# An antibody Fv on a LuxR family regulator

The binder covers a largely helical face of a bacterial LuxR family transcriptional regulator, where leucines and a tyrosine lie among acidic side chains. All structures here are computed, as is every judgment of whether binding rises, falls or holds.

Target: MVRNNKEIKLTDREKQVLSLLIDGYSNEEAADLLTLSRRTIEAHRSRIMLKTDMHDLPSLVKYGIKTGLTSVDSHRTHDQDDQVSA

Starting Fv: VH: QVQLQQSGAELMKPGASVKISCKATGYIPTYSITEWVKQRPGHGLEWIGEIFSSFGTINYNEKFKGKATFTADTSSNTAYMQLSSLTSEDSAVYYCARRQVRSKSPKYYWGQGTSVTVSS VL: DIKMTQSPSSMYASLGERVTITCKASQDTEGRLSWFQQKPGKSPKTLIYRASNLADGVPSRFSGSGSGQDYSLTISSLEYEDMGIYYCLQSHDGNNTFGSGTKLEIK

This is the structural model for those sequences.
């Protein structure tokens, strides 16, 4: 039986990791936010790429926008934002 | 600079429910996690759980399942914790804390605490 | 459930002294251990995240070390403003547990 390869089911954790990565957060930054080990973040990245069959960032970004995990207006925060938000 | 403002002190009767708010002001990034912590007088800290408001995912400490319920209003940057079926053991100061990642390091913010007193 | 054993429960130390507080977890926490300081009547303040990284605004006299099950917080040269209660928190895979706390007083 051939499974429907177009149906991608990411776990809640995989969605969180993917959203952070495509918004420009590093593995370490995602690990710190989610209180996971760096190794666990890397494992989630690998599973996301396996499940989506997308192995490059532009493809993953397009996927994230189409599925609502991010938007074209979404941007990661930087230390410079602390100075502006004051 | 983010500030967390919690709702005021509560004096409650046994069996009642109370809802504590934690409003974040300042620059609020897309991704942040709100944690809740309990401190009884003369005792240490207990972790109640956390809510990832962007995704609506919640992780409760097992000890507090059925006692605490988390919600969040992302439009007002306010997190809530409801405590149900109050007993004297629920008398404590409750803190919210917020974890955010900006540049290379996480930022941590703590609310001022909310005192809940359950009269026996 | 991960149990945290924090020691000592209280201590007195002199200004300028090197102070070390320890936490032992019942299981490997994969480095997900934080340290907090709480002064009387105040909210906790995060000192160390991920075992050894200083949070923003924390003086460099604070340091964290350890891995696996054994972790330490060190103050290299104690100052009056360091008095308070110190807590560790393990946060491995959402199974979060605080240590019992260490009250630090200056004699």
């Amino acid at each position: 039986m051939v499974r429907n390869n177009k149906e991608i089911k990411l776990t809640d954790r995989e969605k969180q990791v993917l959203s952070l990565l495509i918004d420009g957060y590093s593995n370490e930054e995602a690990a710190d936010l989610l209180t996971l080990s760096r190794r666990t973040i890397e494992a989630h990245r690998s599973r996301i790429m396996l499940k989506t069959d997308m192995h490059d960032l532009p493809s993953l970004v397009k996927y994230g926008i189409k599925t609502g995990l991010t938007s074209v207006d979404s941007h990661r925060t930087h230390d410079q934002d602390d100075q502006v938000s004051a | 600079q983010v500030q967390l403002q919690q709702s005021g002190a509560e004096l409650m009767k046994p069996g009642a429910s109370v809802k504590i708010s934690c409003k974040a002001t300042g620059y609020i990034p897309t991704y942040s996690i709100t944690e809740w912590v309990k401190q009884r007088p003369g005792h240490g800290l207990e972790w109640i759980g956390e809510i990832f408001s962007s995704f609506g995912t919640i992780n409760y400490n097992e000890k507090f399942k059925g006692k605490a319920t988390f919600t969040a209003d992302t439009s007002s940057n306010t997190a809530y914790m409801q405590l149900s079926s109050l007993t004297s053991e629920d008398s404590a100061v409750y803190y919210c804390a917020r974890r955010q990642v900006r540049s290379k390091s996480p930022k941590y913010y703590w609310g001022q605490g909310t005192s809940v007193t359950v009269s026996s | 459930d991960i149990k945290m054993t924090q020691s000592p429960s209280s201590m007195y130390a002199s200004l300028g002294e090197r102070v070390t507080i320890t936490c032992k977890a019942s299981q490997d926490t994969e480095g997900r251990l934080s340290w907090f300081q709480q002064k009387p009547g105040k909210s906790p303040k995060t000192l160390i995240y991920r075992a050894s990284n200083l949070a923003d605004g924390v003086p460099s006299r604070f340091s964290g070390s350890g891995s696996g099950q054994d972790y330490s917080l060190t103050i290299s040269s104690l100052e009056y403003e360091d008095m308070g209660i110190y807590y560790c928190l393990q946060s491995h895979d959402g199974n979060n547990t605080f240590g019992s706390g260490t009250k630090l007083e200056i004699k």

Numbering runs sequentially along each chain. Binder residues are marked heavy or light, and unmarked residues belong to the target. Each step is compared with the reference, the best design so far.

## Step 1

Heavy S32 grazes L33, and heavy K107 forms a salt bridge with D79. Are heavy S32V and K107W bad news for binding?

Yes, predicted binding weakens. The valine still only grazes L33, and the tryptophan finds no steady partner. Losing the charge pair may contribute, though the replacements are not tested separately.

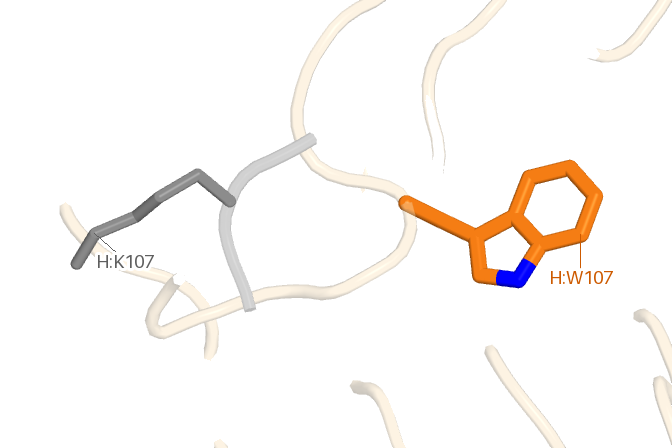
Heavy K107W, with the old binder overlaid on the new pose, has no target residue near enough to draw; close-ups show old side chains gray, new ones orange and target residues blue. Only one of the repeated predictions is pictured each time, with dashes for its possible hydrogen bonds; the description keeps to bonds found in a majority of the models.

## Step 2

Heavy P29 rests on T77, while heavy R99 lies against L33 and T35 and hydrogen-bonds to the L33 backbone. Do heavy P29S and R99M gain affinity?

No, they reduce computed affinity. The serine adds a hydrogen bond to T77. Methionine packs on D32 and L33 but cannot donate arginine's backbone bond, a possible cost.

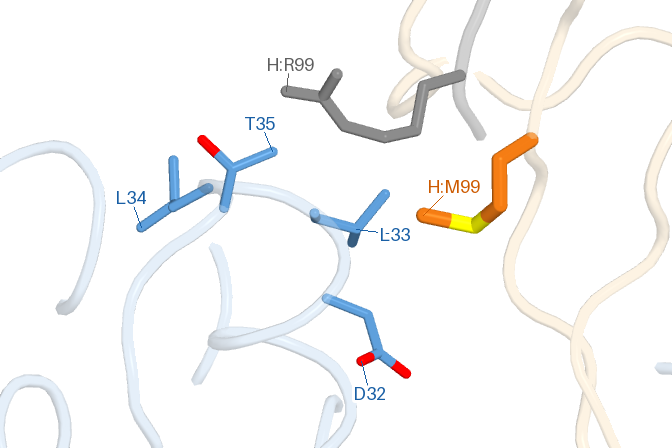
Heavy R99M with D32, L33, L34 and T35.

## Step 3

Heavy V101 sits against Y25, E29, D32 and L33. Is binding better after heavy V101I, or not?

Better, the prediction says, and this becomes the reference. Isoleucine keeps Y25, E29 and L33 but leaves D32, and heavy R102 loses its salt bridge to D82. These contacts do not explain the gain; perhaps the extra carbon fits more snugly against Y25 and L33.

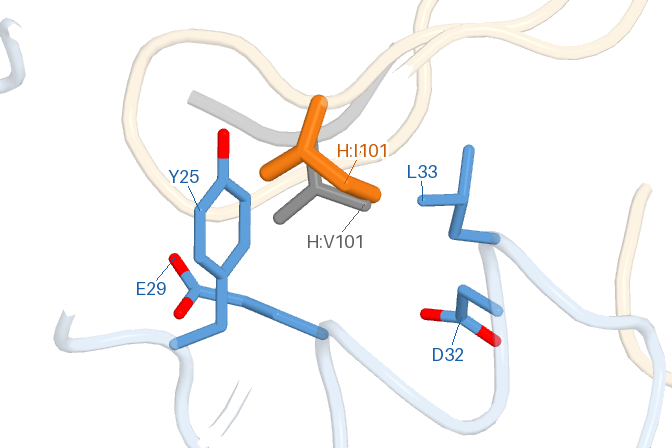
Heavy V101I with Y25, E29, D32 and L33.

## Step 4

Heavy P29 now has no steady contact, and heavy I101 touches Y25, E29 and L33. If the reference acquires heavy P29W and I101L, which way does binding move?

Sharply downward, most likely, and no reliable pose emerges. Tryptophan in place of a rigid proline could disturb its loop, or leucine's different branching could fit poorly.

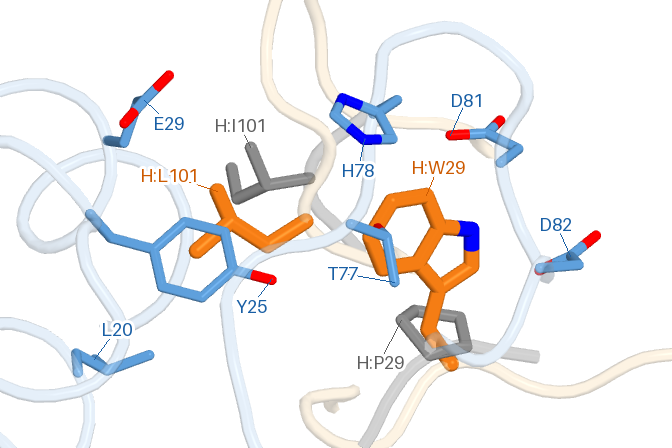
Heavy I101L and P29W with L20, Y25, E29, T77, H78, D81 and D82.

## Step 5

Heavy S32 brushes L33, and heavy R99 holds the L33 backbone while touching T35. Do heavy S32K and R99K spell trouble?

Yes, predicted binding is far worse. Heavy K32 has no lasting contact, and heavy K99 hydrogen-bonds to T35 and the D32 backbone instead. The pose shifts, and light E30 loses its bond to S37. Positive charge alone may not substitute for arginine's geometry, although either lysine could be responsible.

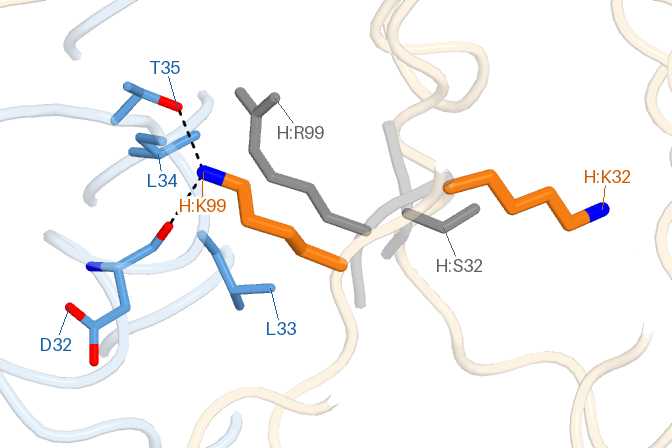
Heavy R99K and S32K with D32, L33, L34 and T35.

## Step 6

Heavy F52 packs against Q16 and L34, and heavy R99 against L33 and T35. Do heavy F52W and R99W raise affinity?

No, modelled affinity falls steeply, with no trustworthy pose. Two bulky rings may crowd the surface around L33 and L34.

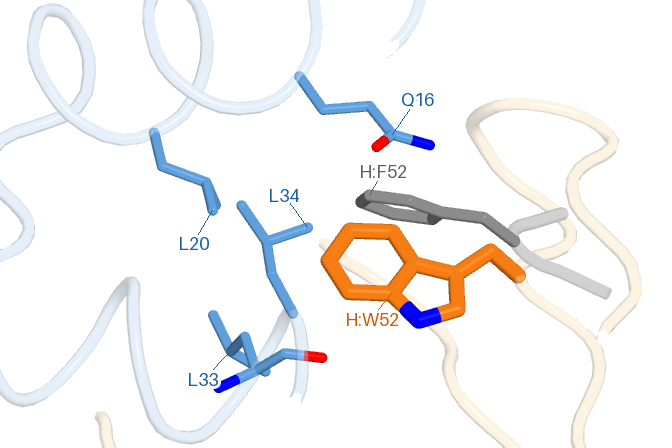
Heavy F52W with Q16, L20, L33 and L34.

## Step 7

Heavy Y31 spans S19, L20, D23 and Y25, hydrogen-bonding to D23. Does heavy Y31N improve binding, or not?

It does not; the prediction is worse. Asparagine keeps the D23 bond and touches L20 and Y25, but no longer packs on S19 or D23. Nearby binder residues pick up S74, H75 and R76, while heavy F55 leaves K15 and Q16. The ring's breadth probably matters beyond its hydrogen bond.

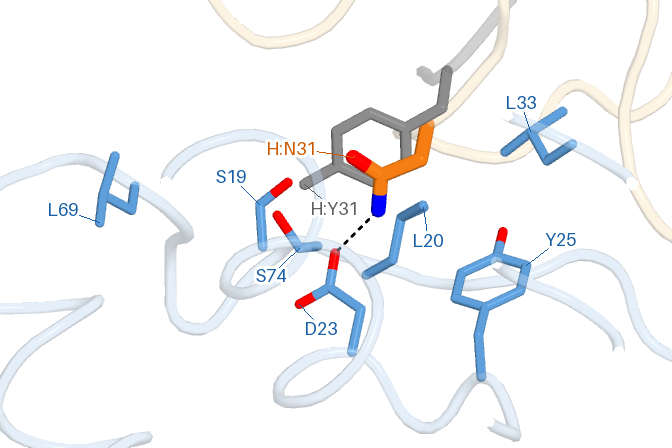
Heavy Y31N with S19, L20, D23, Y25, L33, L69 and S74.

## Step 8

Light R32 forms a salt bridge with D32, packs on T35 and L36, and hydrogen-bonds to the L36 backbone. Where would light R32F send binding?

Far downward, by the computation, leaving no dependable pose. Phenylalanine offers neither charge nor a side-chain hydrogen-bond donor, which this site seems to need.

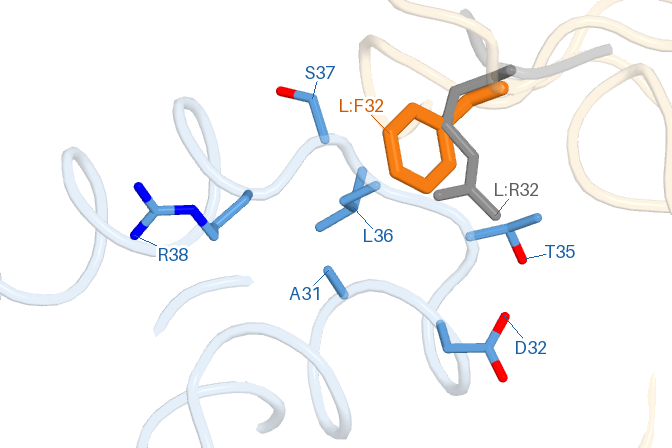
Light R32F with A31, D32, T35, L36, S37 and R38.

## Step 9

Heavy I101 contacts Y25, E29 and L33, and light S91 touches T35. Are heavy I101A and light S91D bad news?

Yes, binding is expected to weaken. Alanine keeps Y25 and L33 but loses E29, while aspartate stays on T35. The pose moves, and light R32 lets go of L36. Reduced packing or added negative charge near an acidic surface could be the cause.

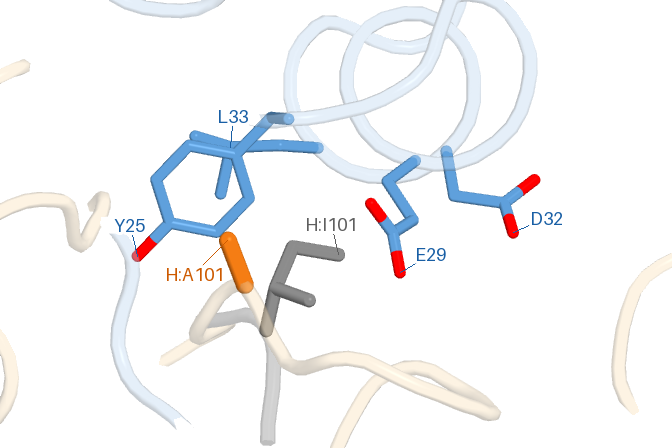
Heavy I101A with Y25, E29, D32 and L33.

## Step 10

Heavy F52 lies on Q16 and L34. Is heavy F52W, by itself, a gain-of-affinity replacement?

No, predicted affinity drops greatly. Tryptophan keeps both partners and adds L20, while light Y49 loses D32. The contacts hardly explain so large a fall, though the bigger ring may fit awkwardly. This replacement could suffice to account for step 6.

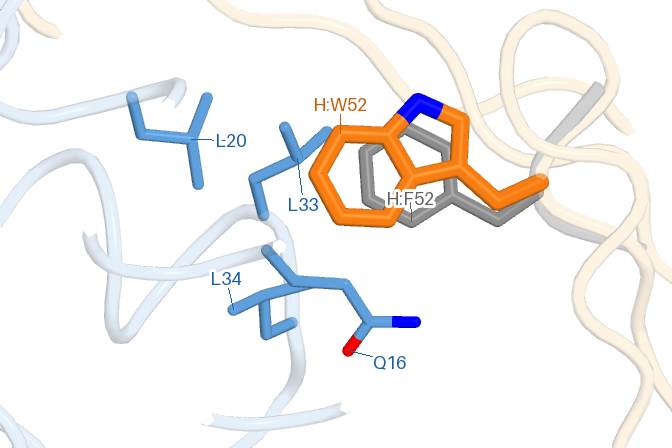
Heavy F52W with Q16, L20, L33 and L34.

## Step 11

Heavy T52 would take over from the phenylalanine on Q16 and L34. Is binding better after heavy F52T, or not?

It is predicted to be much worse, and the complex cannot be placed with confidence. With both larger and smaller residues faring poorly, the site appears to suit phenylalanine's size and shape.

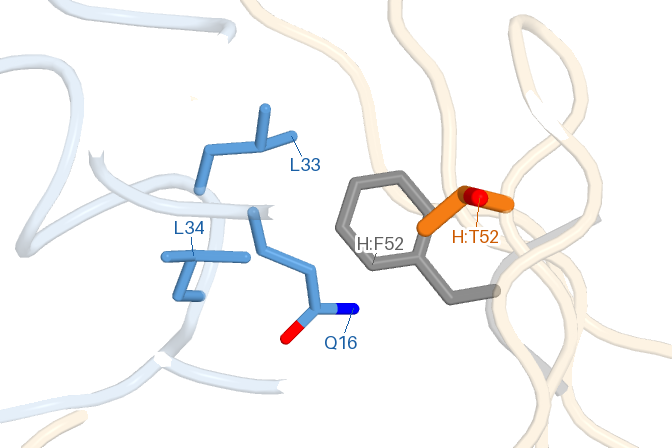
Heavy F52T with Q16, L33 and L34.

## Step 12

Heavy R99 engages L33 and T35, and heavy P106 rests on D32. Given heavy R99G and P106W, which way does binding go?

Steeply down, in the model. Glycine scarcely reaches L33, tryptophan covers D32 and L33, and heavy I33 loses L33 and L34. Every replacement of heavy R99 has accompanied a decline, which suggests the arginine matters, but none comes alone.

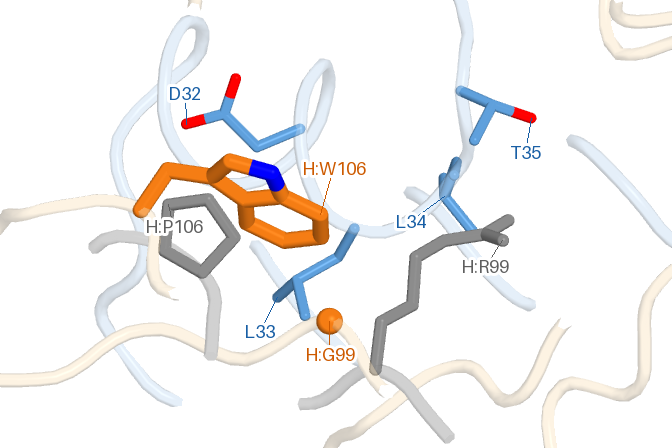
Heavy R99G and P106W with D32, L33, L34 and T35.

## Step 13

Heavy T30 has no steady partner, and heavy K104 only skims E29. Do heavy T30R and K104G hurt binding?

No, predicted binding improves, and both enter the reference. Arginine forms a salt bridge with D23 and a hydrogen bond to the L69 backbone, while glycine remains marginal at E29. Heavy Y31 gains a bond to the S19 backbone, and heavy R102 reaches D79. The arginine's contacts are a plausible explanation, but its share cannot be separated from the glycine's.

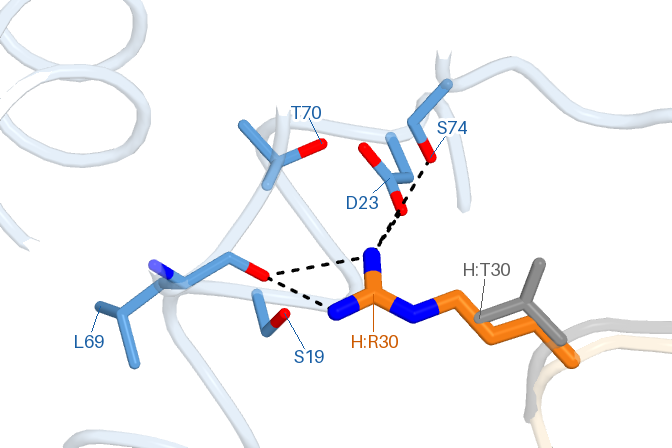
Heavy T30R with S19, D23, L69, T70 and S74.

## Step 14

Heavy Y31 hydrogen-bonds to S19 and D23 and packs on both, as well as L20 and Y25. Light S91 touches T35. Do heavy Y31N and light S91L increase affinity?

No, computed affinity declines. Asparagine bonds to the S19 and D23 side chains but loses the S19 backbone and some packing. Leucine stays on T35, while light R32 loses its D32 salt bridge. Step 7 makes the missing ring a likely contributor.

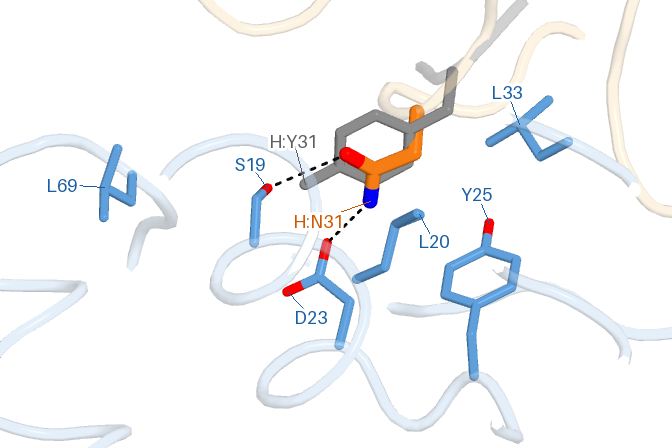
Heavy Y31N with S19, L20, D23, Y25, L33 and L69.

## Step 15

Heavy P106 sits on D32, and light S91 on T35. Is binding better after heavy P106L and light S91L, or not?

Not better; the prediction is about unchanged, so the reference stays. Each leucine keeps its predecessor's partner. Light D93 gains a salt bridge to R13, and heavy R102 loses D79. Both positions seem to tolerate leucine, unless opposing effects cancel.

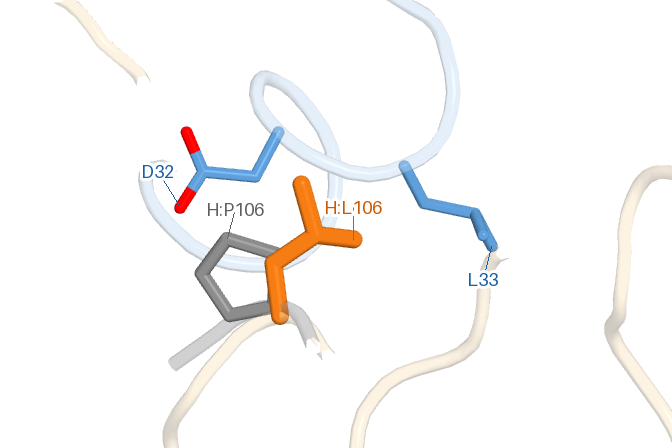
Heavy P106L with D32 and L33.

## What this target wants

The best design comes from step 13 and carries heavy T30R, V101I and K104G. It is predicted to bind far better than the start, with moderate confidence in its interface.

Final Fv: VH: QVQLQQSGAELMKPGASVKISCKATGYIPRYSITEWVKQRPGHGLEWIGEIFSSFGTINYNEKFKGKATFTADTSSNTAYMQLSSLTSEDSAVYYCARRQIRSGSPKYYWGQGTSVTVSS VL: DIKMTQSPSSMYASLGERVTITCKASQDTEGRLSWFQQKPGKSPKTLIYRASNLADGVPSRFSGSGSGQDYSLTISSLEYEDMGIYYCLQSHDGNNTFGSGTKLEIK

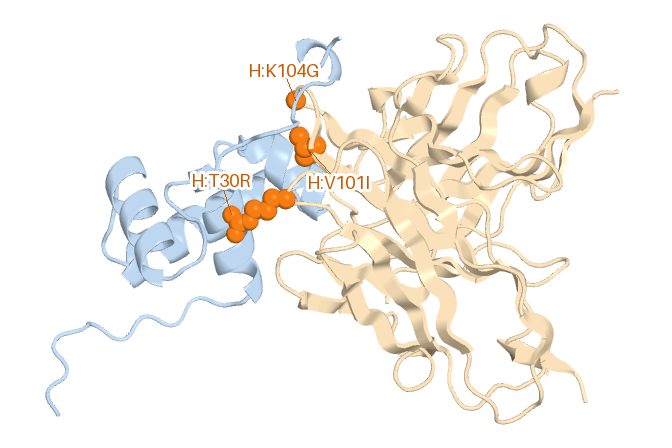
The final complex, with the target pale blue, the binder pale orange and side chains differing from the start as orange spheres.

The predictions favor well-fitted packing around L20, Y25, L33 and L34: tyrosine at heavy 31, phenylalanine at heavy 52 and isoleucine at heavy 101. They also favor arginines that reach acidic side chains or backbone oxygens, most clearly light R32 at D32 and L36. Support for heavy R99 at L33 and heavy R30 at D23 and L69, the latter alongside heavy G104, comes only from paired replacements.

Heavy F55 and T57 near Q16, light E30 at R39, and light R50 at E28 and D32 also carry the modelled interface but are untested. Heavy 106 and light 91 appear more permissive.

The predictions argue against resizing heavy F52, shrinking heavy Y31 or trading the contact-making arginines for hydrophobic residues. Added bulk is no shortcut, since every design given a new tryptophan fares worse in the model.